The target is the Retrotransposon Tca5 Polyprotein from Phytophthora megakarya.

Target sequence: MVIQHKWLEATKEEFLAQLKNDTWVLVPRPKRAHVLKNKWLWVLKDNGKRLRFQARLVVLGCLQIWGLEFDDTFAPVVRFETLRFVLLHAGMTRAVVKQYDFVTAFLNAPKVIFMEQPEGHVKRGYEDWVCQLQRSLRQSPRIWNSVLHLALVEFGFRRCLKDEALYWIWVETRLVLLPIYADDILLIGCEHDVDFFADKLKARFQIKELGTVN

Starting minibinder: MSPMFKFSSKFVKKQEERAKKGELTKEELKIFVSLIGDYIKLFSEEMSEEEKEELIKQVKELVKEFNKQ

The predicted pose of the binder on its target:
């Protein structure tokens, strides 16, 4: 079936990427440690040319370790009207616009974390073994959105009532805007304020600065 | 006075000064009026109804100043 073939192909690509990154090592199943489940999530990306089908491996139940609740809904994406507003605002106020990519959700607390081998990719002969994480693994979009939301609220950002993918804060009399766009965020404001909040995000998350937009 | 109203009102007055100096184009005015509408819509809960009404009044005054050209 065409859909099942695309699904298997997408999971294979993601799995091989995780192996290449040395995200985990296989170890014998621990006797007393908790082993987390995982699942594959489908993500559709729009590159402006065509929709791209991507699978992401996410760890289940890591929020229970941190005392958070979650479900598996997609995170909100800023509306076109809001993005237009942000860009007009930036142009009229001569704000800088910087873009940041989140590399992975953090699982790299000092705890040792075990997870089951991913569905469809269990190593033959090692079925009783589990993955011991060595690097961060991406959490579900819902979990990621909740973690990011809590961090932004801690930093003092407020969420826009008319578009839940837009955050904003006053720095004295200066407005800083933070729309969530695709898998990235933008920071818009004076360069000093933008860099200040980017540094706070870098201290909390693994992020990659993609550069100044415009 | 709310911070959003203070910010928006200052922005309108800056454009009014540009209009007085002949430094504001018609296209810039159209964009700016749209932008103020967006502040009112997106941040409606951050301004009182009185502040929104005053901001609209200030935009109308800006348009009058522009049209004196």
């Amino acid at each position: 079936m065409v859909i099942q073939h695309k699904w298997l192909e997408a999971t294979k690509e993601e799995f091989l990427a995780q192996l290449k990154n040395d995200t985990w090592v296989l170890v014998p199943r621990p006797k007393r440690a908790h082993v987390l489940k995982n699942k594959w999530l489908w993500v559709l990306k729009d590159n402006g040319k065509r929709l791209r089908f991507q699978a992401r491996l996410v760890v289940l139940g890591c929020l229970q370790i941190w005392g958070l609740e979650f479900d598996d809904t997609f995170a909100p994406v800023v509306r076109f009207e809001t993005l237009r507003f942000v860009l007009l605002h930036a142009g009229m106020t001569r704000a800088v616009v910087k873009q940041y990519d989140f590399v992975t959700a953090f699982l790299n607390a000092p705890k040792v974390i075990f997870m089951e081998q991913p569905e469809g990719h269990v190593k033959r002969g090692y079925e009783d073994w589990v993955c011991q994480l060595q690097r961060s693994l991406r959490q579900s979009p819902r979990i990621w959105n909740s973690v990011l939301h809590l961090a932004l609220v801690e930093f003092g950002f407020r969420r826009c009532l008319k578009d839940e993918a837009l955050y904003w804060i006053w720095v004295e009399t200066r407005l800083v805007l933070l729309p969530i766009y695709a898998d990235d965020i933008l920071l818009i404001g004076c360069e000093h304020d933008v860099d200040f909040f980017a540094d706070k995000l870098k201290a909390r998350f693994q992020i990659k600065e993609l550069g100044t937009v415009n | 006075m709310s911070p959003m109203f203070k910010f928006s009102s200052k922005f309108v007055k800056k454009q009014e000064e540009r209009a007085k100096k002949g430094e504001l184009t018609k296209e810039e005015l159209k964009i700016f009026v749209s932008l103020i509408g967006d502040y009112i819509k997106l941040f409606s809960e951050e301004m009182s109804e009185e502040e929104k009404e005053e901001l609209i009044k200030q935009v109308k005054e800006l348009v009058k100043e522009f049209n004196k050209q």

All structures and effects described here are computed predictions rather than measurements.

## Mutant 1: D38->E

Against the parent sequence (the best design so far), D38->E is predicted to make a much poorer binder. D38, on the binder's second helix, forms a salt bridge with target R84 and rests against target F85. Glutamate keeps the charge and the F85 contact but loses the bridge, which suggests that the acid's reach matters.

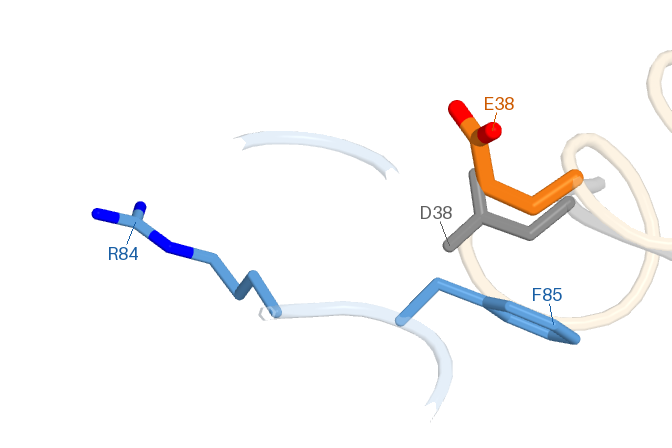
D38->E near target R84 and F85, with the old side chain gray, the new one orange and target residues blue. Each close-up shows one of several predicted models, with close polar atoms joined by dashes; the text follows the consensus of the predictions, so the two can differ.

## Mutant 2: P3->K

The P3->K mutant is expected to bind about as well as its parent. In the binder's first helix, lysine preserves proline's contact with target W170 and adds a hydrogen bond to the backbone of target E172. The extra bond brings no evident benefit, so P3 stays.

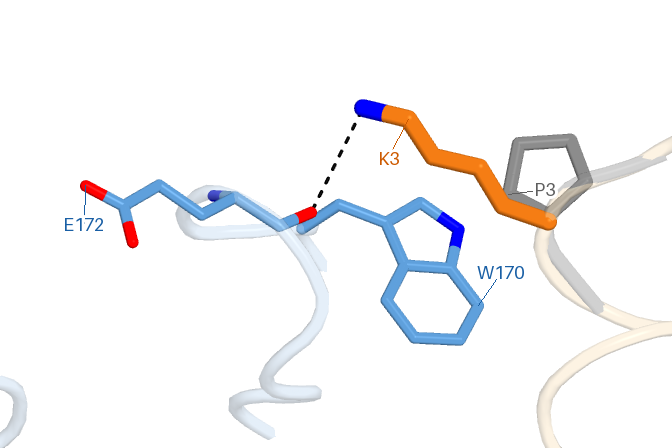
P3->K with target W170 and E172.

## Mutant 3: I31->V, L42->Q, E45->R

This mutant behaves as a severely compromised binder in the prediction, with no reliable placement on the target. In the parent, I31 touches target L88 and M92, L42 touches target F85 and C160, and loop residue E45 lies against target L161. Making a hydrophobic contact polar at position 42 is a plausible cause, though the replacements cannot be judged separately.

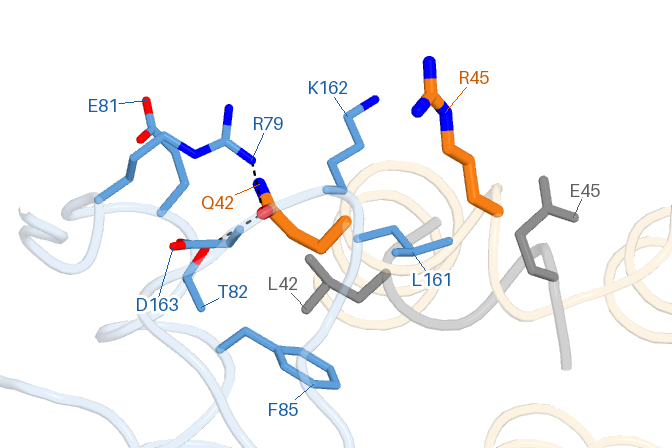
L42->Q and E45->R near target E81, F85, L161 and K162.

## Mutant 4: L42->K

The binding outlook for L42->K is likely strongly negative. The model can no longer settle on a bound arrangement. Leucine's nonpolar branches suit target F85 and C160, whereas lysine would bring a charge to that patch.

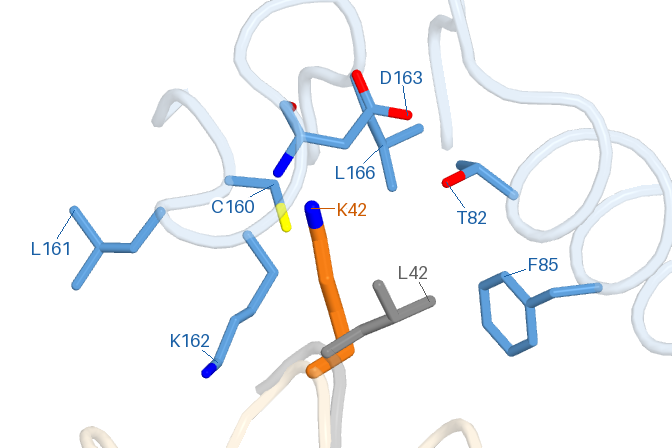
L42->K laid onto the parent's pose, near target F85, C160 and K162.

## Mutant 5: L42->A

With L42->A, the predicted interaction loses much of its strength. Alanine adds no charge, yet the docking is again uncertain. A methyl group probably cannot fill the space against target F85 and C160, so this position seems to need bulk as well as hydrophobicity.

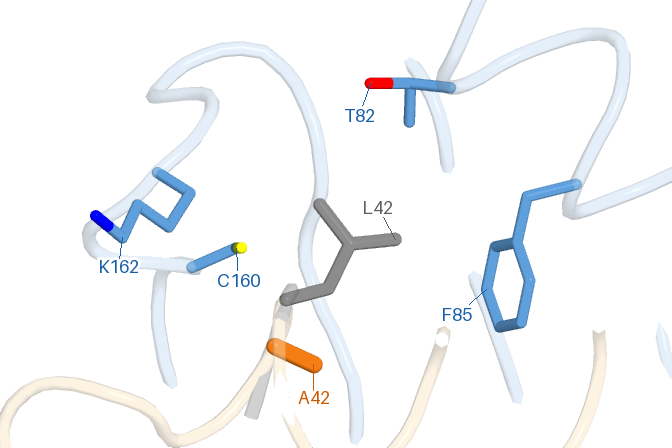
L42->A superimposed on the parent's pose, beside target T82, F85 and C160.

## Mutant 6: S34->M, D38->E, F43->L

Together, these replacements are predicted to make a far poorer binder, and no dependable complex emerges. The parent's S34 only grazes target R84, while its F43 sits against target F85 and W168. D38->E is already costly alone, and removing an aromatic ring at position 43 may add to the damage.

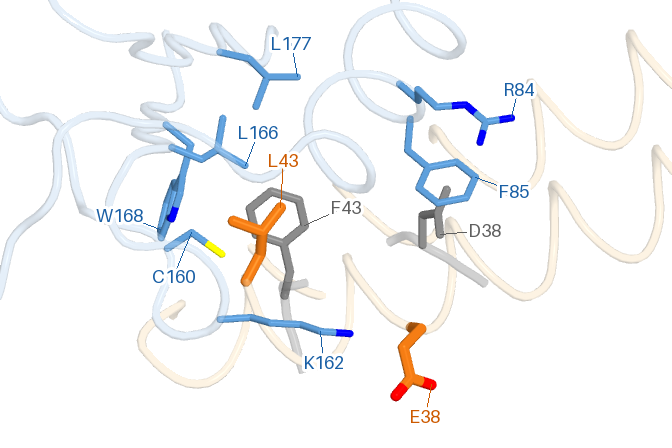
F43->L and D38->E with target R84, F85 and W168.

## Mutant 7: F7->L, I31->H, F43->H

This mutant is thought to be much less able to bind the target. Binder F7 normally nestles against target H89, W170 and L175, and leucine offers a smaller surface. The histidines add polarity where I31 and F43 meet hydrophobic target residues. With the binding mode unresolved, any of these could be responsible.

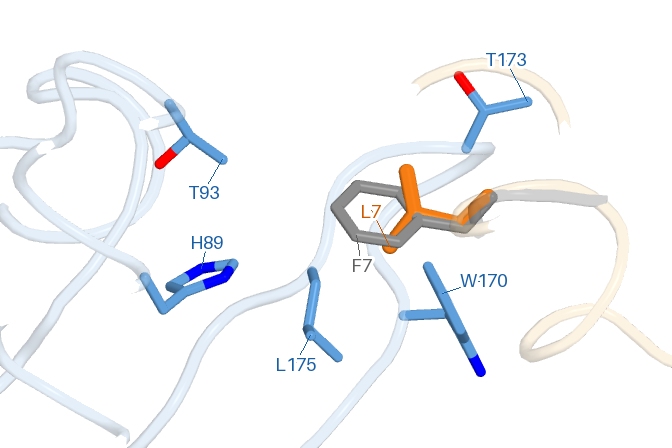
F7->L laid onto the parent's pose, near target H89, W170 and L175.

## Mutant 8: P3->V, F7->K, E46->Q

The modelled mutant behaves as a badly compromised binder and finds no convincing fit. Valine takes proline's place by target W170, lysine puts a charge where F7's ring was, and glutamine removes the charge behind E46's salt bridge with target R158. Losing the ring is a reasonable suspect, but it is not tested alone.

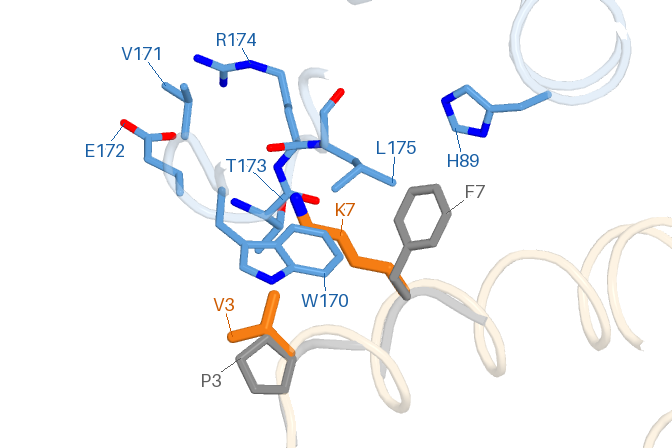
F7->K and P3->V overlaid on the parent's pose, near target H89, W170 and L175.

## Mutant 9: F11->L

For F11->L, the binding outlook is likely positive. F11, on the binder's first helix, touches target M92 and T93, while leucine keeps only T93. The smaller side chain may let the helices settle more comfortably, though the contacts do not explain the gain. L11 joins the parent sequence.

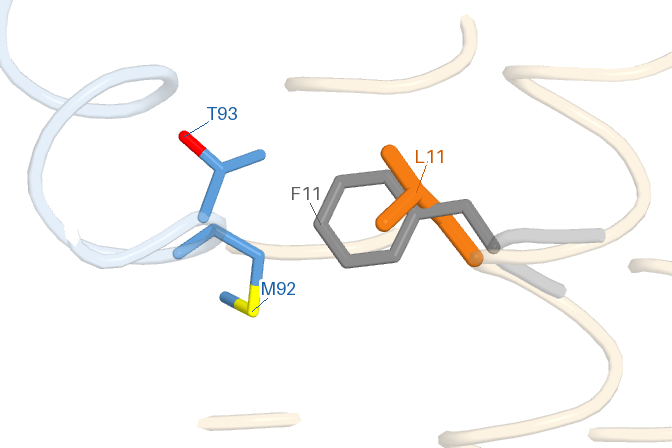
F11->L beside target M92 and T93.

## Mutant 10: F32->Y, Y39->F, E46->V

The predicted interaction of this mutant is far weaker than the new parent's. Binder Y32 retains the contact with target M92. F39 still meets target F85 but lacks the hydroxyl that hydrogen-bonds to target H89, and V46 keeps target W168 while giving up the R158 salt bridge. New contacts, from binder M4 to target W168 and binder L42 to target T82, do not compensate. Either lost polar link could matter, as could the hydroxyl added at position 32.

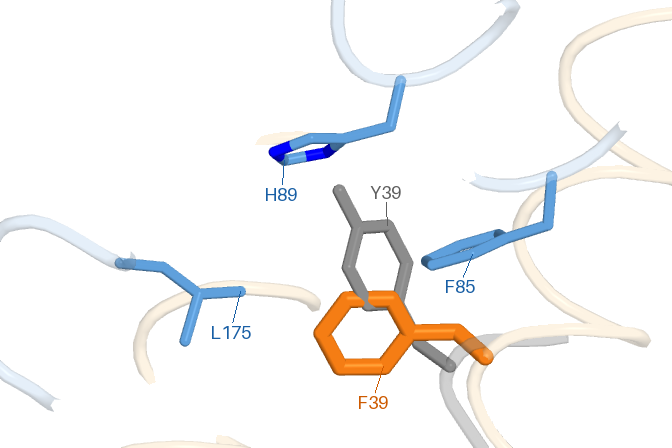
Y39->F with target F85, H89 and L175.

## Mutant 11: F43->Y

Against the parent sequence, F43->Y is predicted to make a much poorer binder. Just one added hydroxyl leaves the complex without a trustworthy pose. Binder F43 lies against the rings of target F85 and W168, where there may be neither room nor a hydrogen-bond partner for that group.

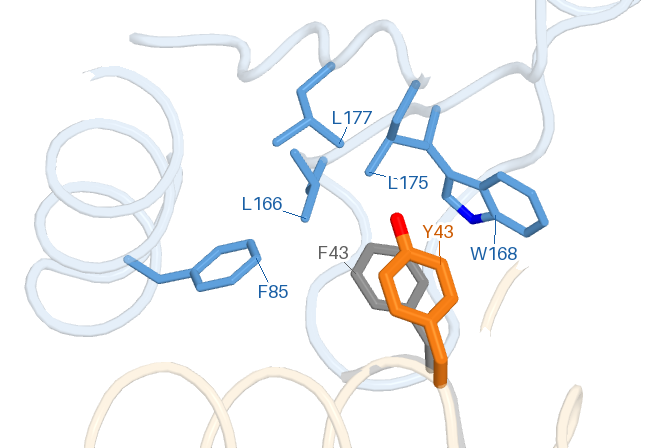
F43->Y laid onto the parent's pose, among target F85, L166, W168 and L177.

## Mutant 12: K41->Y

The K41->Y mutant is thought to be less able to bind the target. K41, on the binder's second helix, scarcely reaches target K162, whereas tyrosine leans against it. That added contact does not explain the decline, and K41 stays.

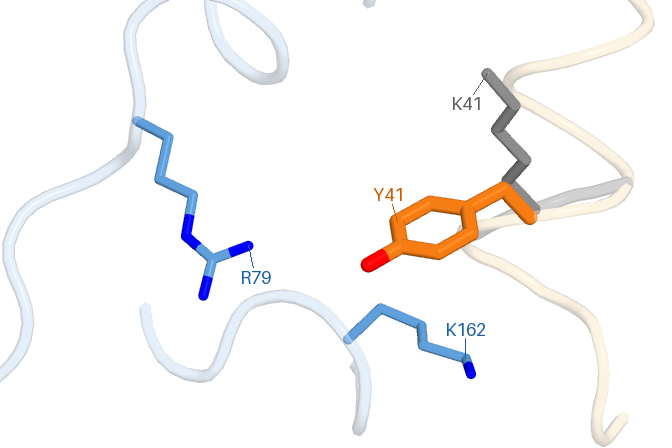
K41->Y near target R79 and K162.

## Mutant 13: I31->D, E45->D, E46->V

This mutant behaves as an improved binder in the prediction. Binder D31 still touches target L88, D45 still touches target L161, and V46 keeps target W168 without the R158 salt bridge. Elsewhere, binder M4 gains contact with target W168, and binder S34 hydrogen-bonds to target R84.

Valine's nonpolar surface may suit the tryptophan, but no replacement can take individual credit. The bridge is evidently dispensable here, which shifts suspicion in mutant 10 toward Y39->F or F32->Y. All three replacements enter the parent sequence.

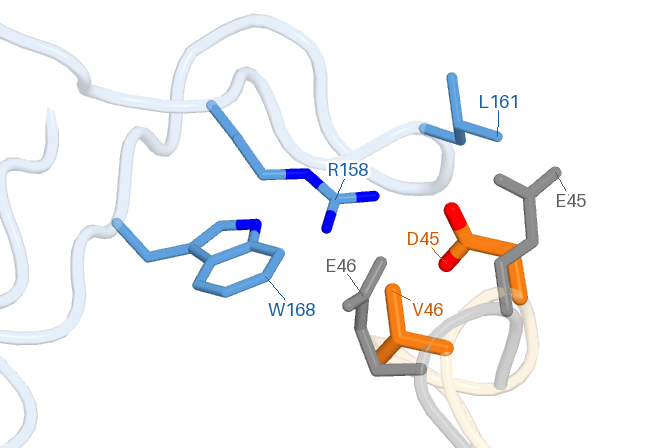
E46->V and E45->D with target R158, L161 and W168.

## Mutant 14: L42->F, F43->M, S44->N

The binding outlook for this combination is likely very negative, and its position on the target is uncertain. Phenylalanine may crowd the space binder L42 fills by target F85 and C160, while methionine lacks F43's flat face for target F85 and W168. Binder S44, in the loop, only brushes target K162. The individual effects remain unknown.

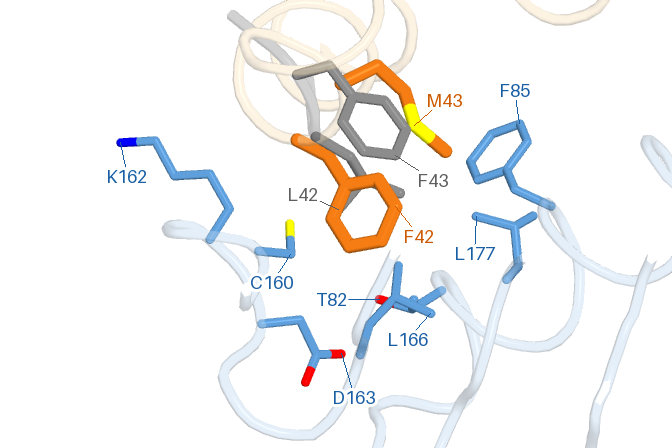
L42->F and F43->M near target F85, C160 and L166.

## Mutant 15: E28->D, K41->Y, E65->L

With these replacements, the modelled interaction loses strength against the parent. Binder position 28 stays in marginal contact with target M92, and position 65, on the third helix, has no lasting target contact either way. Binder Y41 again rests on target K162 and is the likeliest cause, since it is also unfavorable alone.

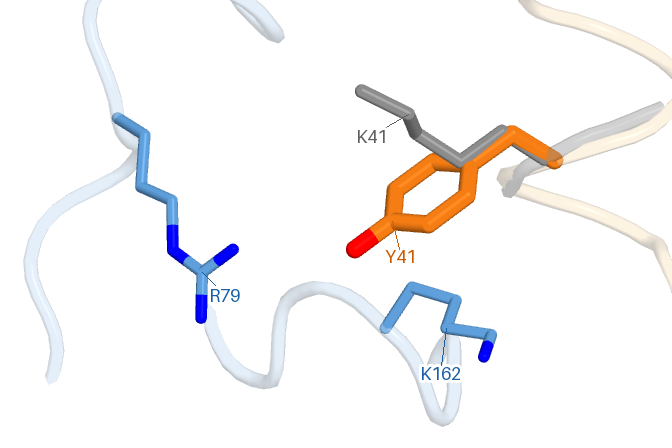
K41->Y alongside target R79 and K162.

## Mutant 16: P3->K

On the updated parent, P3->K is predicted to leave binding essentially unchanged. Lysine again touches target W170 and hydrogen-bonds to the backbone of target E172, while binder M4 loses its contact with target W168. P3 is retained.

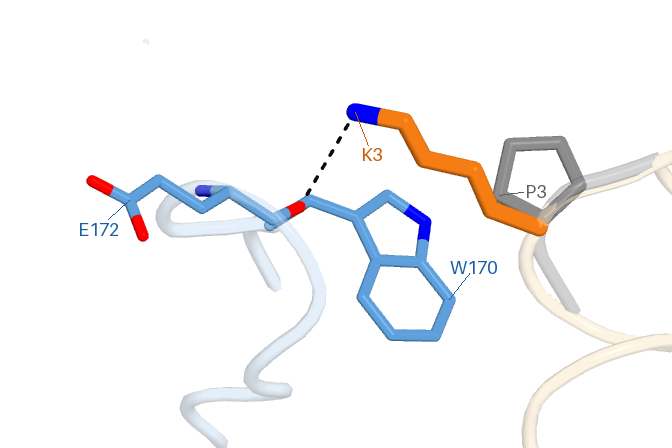
P3->K beside target W170 and E172.

## What this target wants

The best design is mutant 13, which carries F11->L, I31->D, E45->D and E46->V and is predicted, with a confidently modelled interface, to bind better than the start.

Final sequence: MSPMFKFSSKLVKKQEERAKKGELTKEELKDFVSLIGDYIKLFSDVMSEEEKEELIKQVKELVKEFNKQ

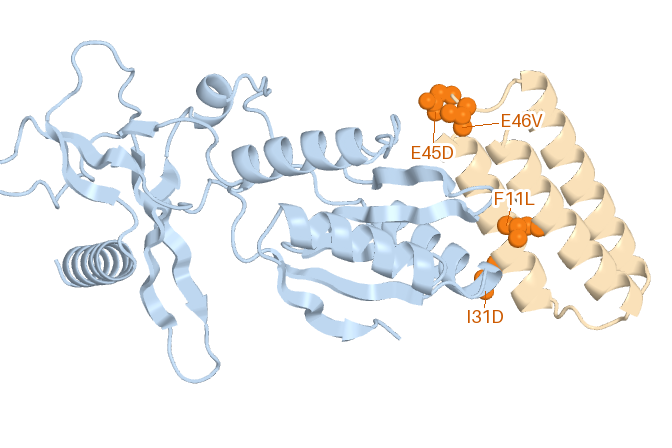
The final complex, with the target pale blue, the binder pale orange and side chains that differ from the start as orange spheres.

The predictions favor a closely fitted hydrophobic core around target F85, supplied by binder L35, Y39, L42 and F43. Leucine at 42 and phenylalanine at 43 look especially important, as every mutant altering either fares much worse. Binder P3, M4 and F7 cover target W170, with the ring at 7 probably worth keeping, and leucine is preferred to phenylalanine at 11.

Among polar contacts, the predictions favor aspartate at binder position 38 for target R84 and, less certainly, tyrosine at 39 for target H89. Binder positions 31, 45 and 46 allow more freedom, with aspartate, aspartate and valine favored as a set.

The changes to avoid, by these predictions, are a longer acid at 38, a charged or tiny residue at 42, and tyrosine at 41 or 43. An extra contact alone is no promise of stronger modelled binding.